# Minibinder variants against a Methanosarcinaceae response regulator

Target, a response regulator from Methanosarcinaceae: MVEGKILVVEDEHIVAMGLRAMLRNLGYTVTGVASSGEEAISKAESTRPDLVLMDIMLKGDLDGIEASKEIKKRSGIPVVYLTACSDRKILEKIWNTGSGYIMKPFDEKDLKNGIDSVLMQYRLEKKNVKRSPEKFLEDSGELSTPSSFLSSYKGPK

Starting design, a 90-residue minibinder: PIFTAADRRVFRRTRALLYQQPARYPAVAYYVASVLAHVRKGDLRGLERAIEQVMAAVRRDVGDRRVQAQFLDVLRGLERIMRVQARLRQ

The site on the target includes a largely nonpolar helix face running from I14 to M22, the acidic residues D11, E12 and D55, and loops around M57, C85 and P105. The binder lays helix 2 across this surface, with helix 1 beside target I14 and helix 3 beside target P105. All structures and effects on binding described here come from computation, not experiment. Each round modifies the working design, meaning the best variant up to that point.

Round 1. The change is L18A, in binder helix 1, where the leucine rests against target I14. The predicted result is a regression from the starting design, so leucine stays. The variant cannot be placed on the target with confidence, which leaves no new contacts to read. The starting interface may depend on the leucine to help cover I14.

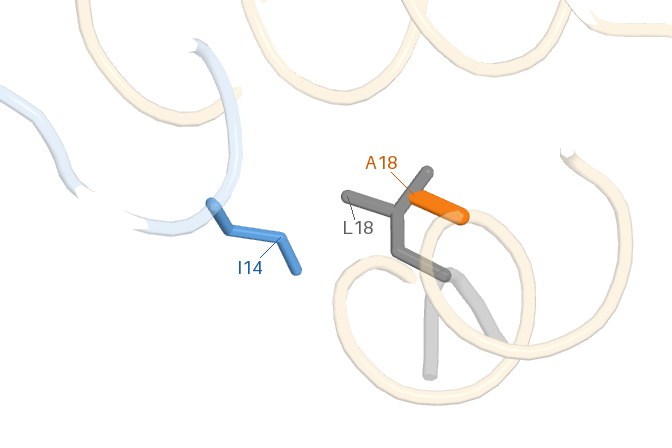
Binder change L18A beside target I14, with the old side chain in gray, the new one in orange and the target residue in blue. Only one of the repeated predictions is pictured each time, with dashes for its possible hydrogen bonds; the text follows the consensus of the predictions, so the two can differ.

Round 2. A37L enlarges a helix 2 alanine that sits against target E12. Under this change, predicted affinity moves downward, and alanine is retained. Here too, no reliable bound arrangement emerges. A plausible reason is that the helix runs too close to the target to fit a leucine.

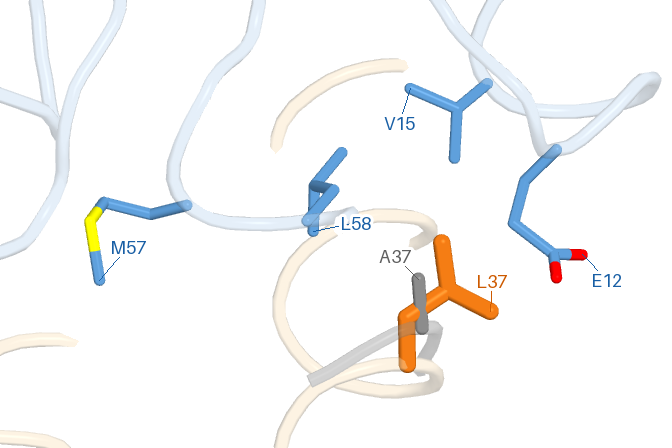
Binder change A37L with target E12, V15, M57 and L58.

Round 3. L36Y replaces a helix 2 leucine that has no consistent contact with the target. Against the working design, the variant is computed to be about equivalent, and it is not kept. The tyrosine reaches target I14. Elsewhere, binder R45 gains a salt bridge to target D87 and binder Y30 loses touch with target K104, so gains and losses may cancel.

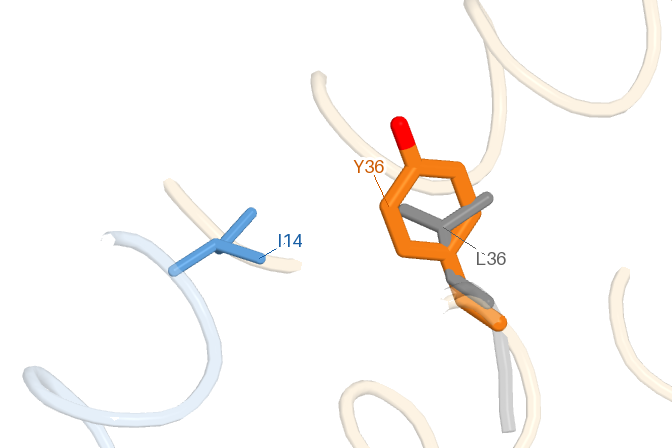
Binder change L36Y next to target I14.

Round 4. L36Y is paired with A50M in helix 3. Binder L36 has no regular target partner, and A50 only grazes target P105. The pair is predicted to favor complex formation strongly, and both changes enter the working design. Y36 meets target I14 and M50 lies against target K104, while binder K41 and R45 lose contact with target M57 and K59, respectively. Methionine probably spans a gap that alanine leaves open. Adding it is what separates this variant from round 3, although it may need the tyrosine to have that effect.

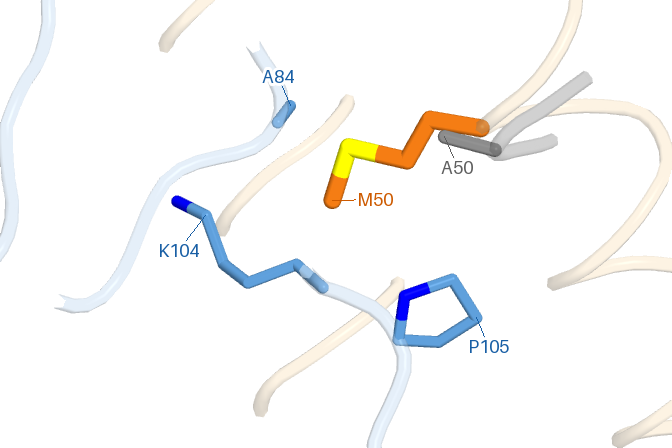
Binder change A50M with target A84, K104 and P105.

Round 5. L18F puts an aromatic ring in place of the helix 1 leucine on target I14. The binder bearing it is expected to engage the target about as tightly as the working design does, and leucine remains. Phenylalanine touches target M17 and G18 as well as I14, but binder R15 loses its own contact with I14. The ring seems to redistribute the packing without improving it.

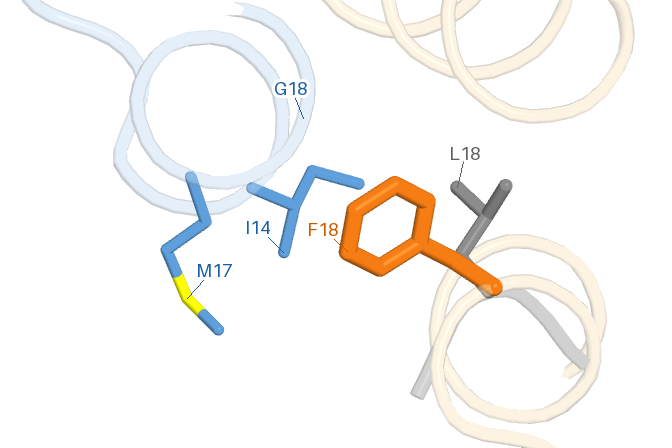
Binder change L18F with target I14, M17 and G18.

Round 6. Y19F and A37E are made together. In helix 1, Y19 touches target I14 and M17; in helix 2, A37 touches target E12 and M57. Predicted affinity goes down sharply, and neither change is kept. F19 holds only M17, while E37 presses on target E12, V15 and M57, close to the negative charges of E10, D11 and E12. The hydrogen bond from binder S34 to target K104 also disappears. Charge repulsion is the likeliest cause, though a cost from Y19F cannot be excluded.

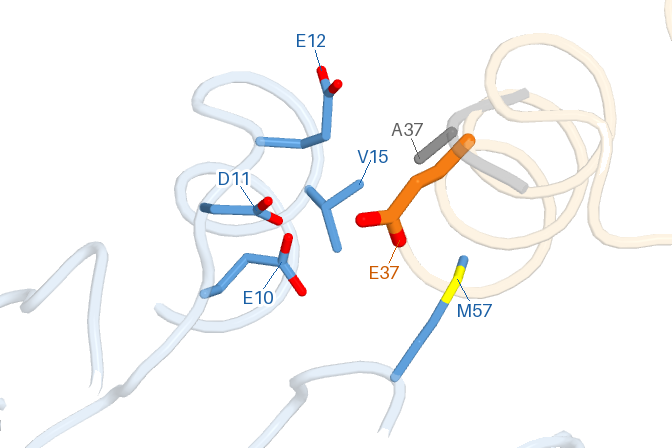
Binder change A37E with target E10, D11, E12, V15 and M57.

Round 7. L18A again shortens the leucine on target I14, now in a binder carrying Y36 and M50. The prediction is essentially no change from the working design, which keeps L18. Alanine still touches I14, although binder Y19 no longer does. The contrast with round 1 suggests that the interface now relies less on this leucine, perhaps because Y36 also covers I14.

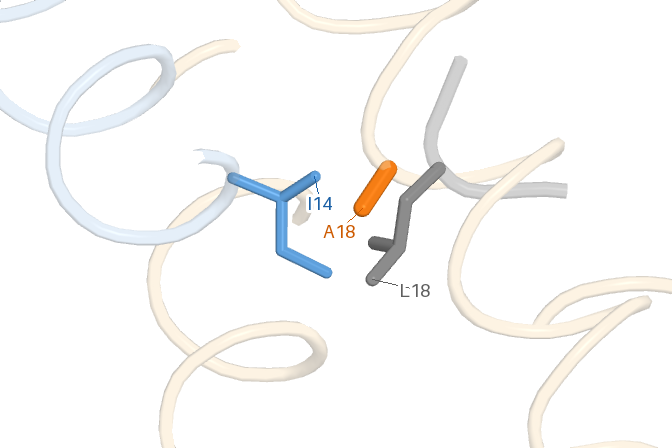
Binder change L18A next to target I14.

Round 8. H38R replaces a helix 2 histidine that leans on target M57. With arginine there, modelled affinity moves downward, so histidine stays. The arginine only brushes target M57 and A84. Target K104 trades its hydrogen bond with binder S34 for one with binder Y30, and binder R45 leaves target C85 and I90. A compact ring probably fits against M57 better than a long, charged chain does.

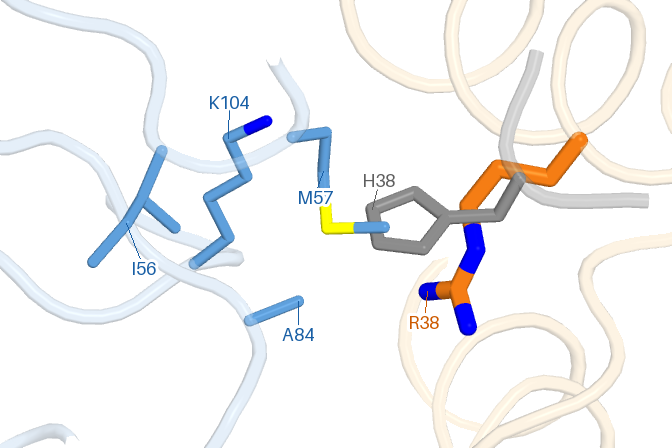
Binder change H38R with target I56, M57, A84 and K104.

Round 9. A37S is combined with R45E. Binder A37 sits against target E12 and M57, while R45, in the loop after helix 2, touches target L58, C85 and I90 and forms a salt bridge with D61. The computed comparison with the working design comes out about even, and the pair is set aside. S37 hydrogen-bonds to E12 and still touches M57; E45 retains C85 and hydrogen-bonds to target S86. Serine appears small enough for position 37, though the two changes could be offsetting each other.

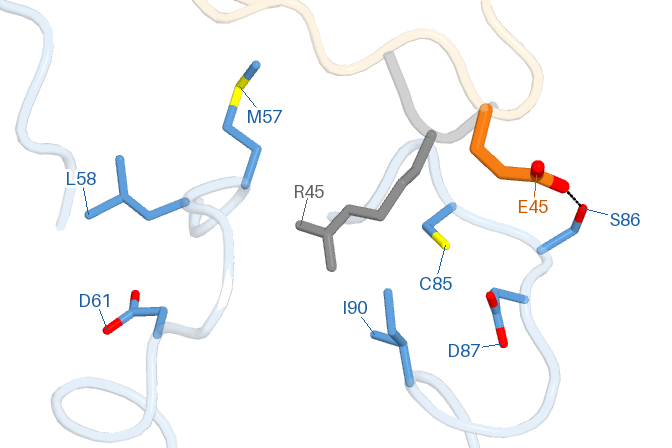
Binder change R45E with nearby target residues, including L58, D61, C85, S86 and I90.

Round 10. Y36V exchanges the helix 2 tyrosine on target I14 for a short, branched residue. The change is predicted to disfavor complex formation strongly, and tyrosine is retained. Valine makes no lasting contact with the target. Since leucine and tyrosine are about equal in round 3, the lost contact may not be the whole explanation. The ring may matter more once M50 is present, and valine is also a poorer helix former than leucine.

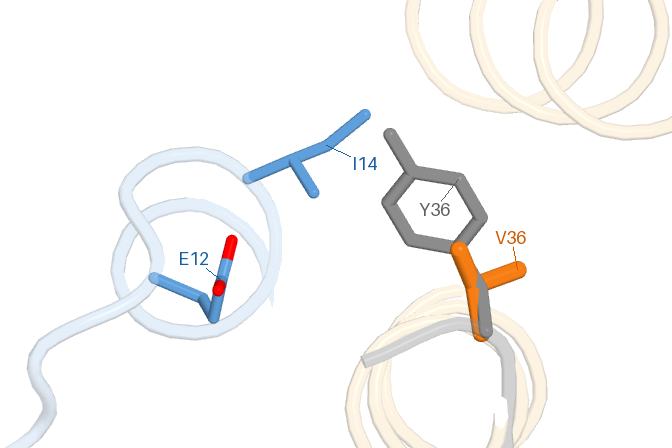
Binder change Y36V with target E12 and I14.

Round 11. Y31Q alters a helix 2 tyrosine that lies against target P105 and F106 and hydrogen-bonds to the backbone of F106 and D107. The binder bearing glutamine is predicted to engage the target far more tightly, and it becomes the working design. Q31 keeps just the P105 contact and the F106 backbone bond. Elsewhere, binder R49 gains a hydrogen bond to the backbone of target K104, and binder A27 and K41 reach target D107 and M57, respectively. The slimmer side chain may let neighboring residues settle more comfortably onto the target.

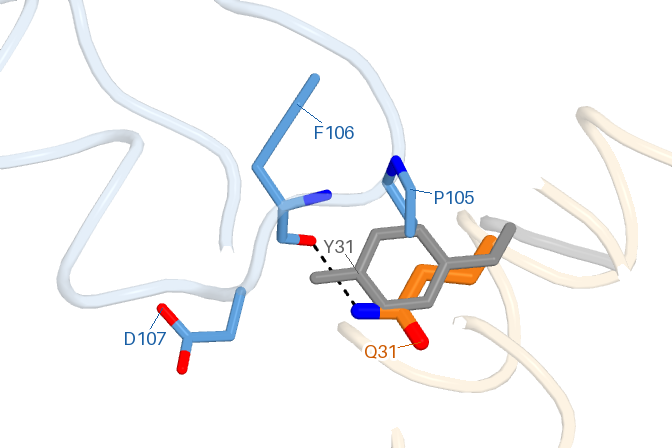
Binder change Y31Q with target P105, F106 and D107.

Round 12. P22V replaces a helix 1 proline that has no persistent target contact. Predicted affinity goes up, and the change is carried forward. Valine meets target M17, while binder A27 shifts from target D107 to M22. The gain plausibly comes from extra nonpolar contact with these methionines, and removing a proline may also steady the helix.

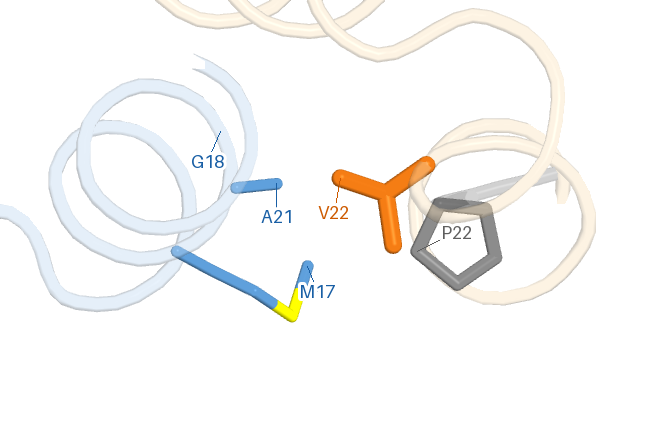
Binder change P22V with target M17, G18 and A21.

Round 13. L18A is paired with the loop change D43R. Binder L18 touches target I14, and D43 lies against target M57 and L58, with a hydrogen bond to the L58 backbone. The predicted result is about level with the working design, so neither change is adopted. A18 still reaches I14, but R43 keeps only M57. Binder R15 leaves I14, and binder R45 moves its salt bridge from target D61 to D87. The loop seems able to rearrange at little net cost.

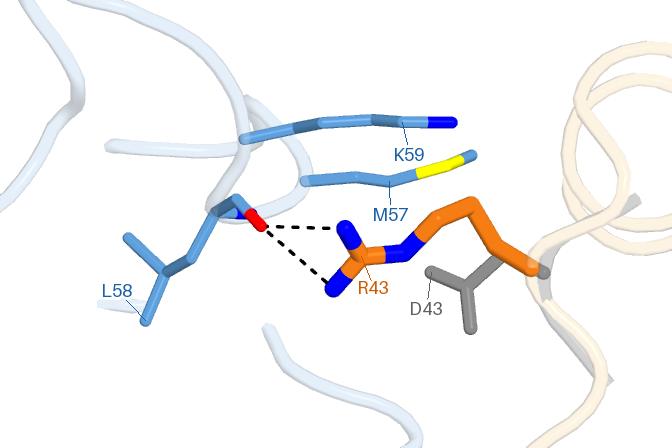
Binder change D43R with target M57, L58 and K59.

Round 14. Y30M replaces a helix 2 tyrosine that nestles among target V15, G18, L19, M22 and F106 and hydrogen-bonds to D55. Under this change, computed affinity falls steeply, and tyrosine stays. Methionine keeps most of those neighbors but loses L19 and the bond to D55. Binder P26 and A27 also lose contact with target A21 and M22, respectively. The pocket probably needs both a rigid ring to fill it and a hydroxyl to pair with the aspartate.

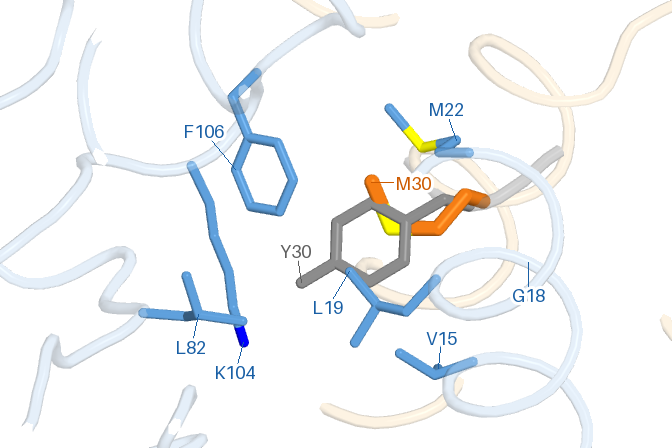
Binder change Y30M with target V15, G18, L19, M22, L82, K104 and F106.

Round 15. R45G removes a loop side chain that forms a salt bridge with target D61 and touches C85. Compared with the working design, the variant is modelled as roughly equivalent, and arginine remains. Glycine makes only glancing contact with target A84 and C85. The salt bridge apparently adds little, as is common for flexible charge pairs exposed to water.

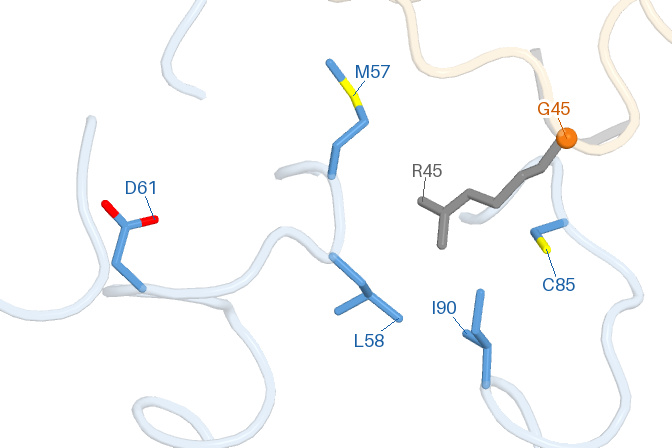
Binder change R45G with target M57, L58, D61, C85 and I90.

Round 16. Q31Y puts tyrosine back in helix 2, where glutamine touches target P105 and hydrogen-bonds to the F106 backbone. This is expected to disfavor complex formation by a wide margin, so glutamine is kept. Tyrosine regains its packing with F106 and its bond to the backbone of target D107. However, binder S34 loses its hydrogen bond to target K104, and binder R45 parts from target D61 and C85. Together with round 11, this suggests that the ring makes its extra contacts at the expense of the wider fit.

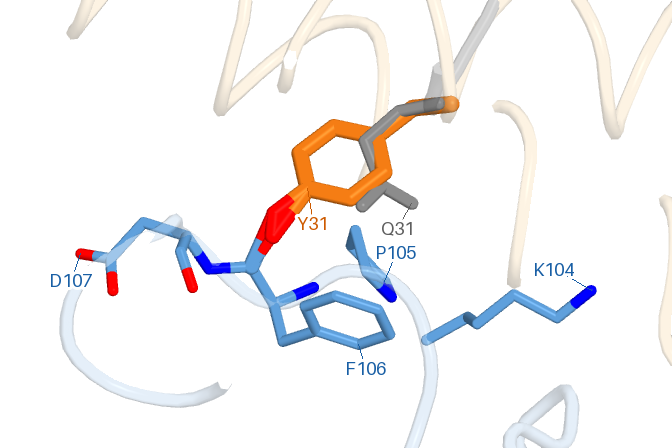
Binder change Q31Y with target K104, P105, F106 and D107.

Round 17. L18W and R45F introduce aromatic rings where the helix 1 leucine touches target I14 and the loop arginine meets target D61 and C85. The binder bearing both is predicted to engage the target less tightly than the working design does, and the pair is dropped. W18 covers target I14 and M17, while F45 touches target C85 and D87 and cannot form the salt bridge. Binder R15 loses I14, and binder Y19 and V22 lose M17. Tryptophan may be crowding out its neighbors, but its effect cannot be separated from that of R45F.

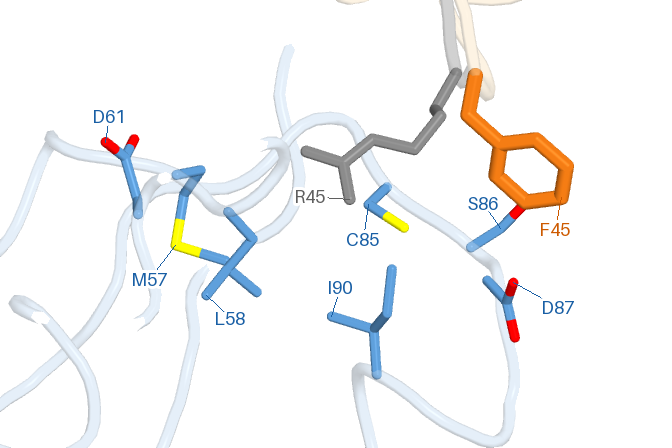
Binder change R45F with nearby target residues, including D61, C85, S86 and D87.

The best design overall comes from round 12. It carries P22V, Y31Q, L36Y and A50M, and its predicted binding is far better than that of the starting design.

Final sequence: PIFTAADRRVFRRTRALLYQQVARYPAVAYQVASVYAHVRKGDLRGLERMIEQVMAAVRRDVGDRRVQAQFLDVLRGLERIMRVQARLRQ

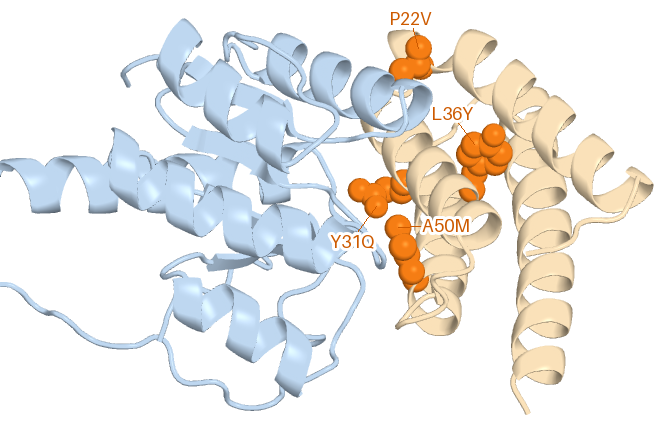
The whole final complex, with the target in pale blue, the binder in pale orange and the side chains that differ from the start as orange spheres.

For this target, the predictions favor a binder anchored through helix 2. They prefer tyrosine at position 30, filling a nonpolar pocket and bonding to target D55, and glutamine over tyrosine at 31, beside target P105 and F106. Tyrosine at 36 and methionine at 50 do well together, the first covering target I14 and the second lying against target K104 and P105. Valine at 22 suits target M17, and histidine at 38 suits target M57. Binder R40 and K41 complement target E12 and D11, and binder S34 hydrogen-bonds to target K104, though none of these three positions is varied directly.

The predictions argue for a small residue at binder position 37, avoiding bulk and probably negative charge beside the target's acidic loop. They also disfavor methionine at 30, valine at 36, arginine at 38, and the pairing of tryptophan at 18 with phenylalanine at 45. Once Y36 and M50 are present, position 18 accepts alanine or phenylalanine, and in the final design position 45 can do without a side chain. Across the site, a residue that leaves its neighbors well seated appears to be worth more than one that simply touches more of the target.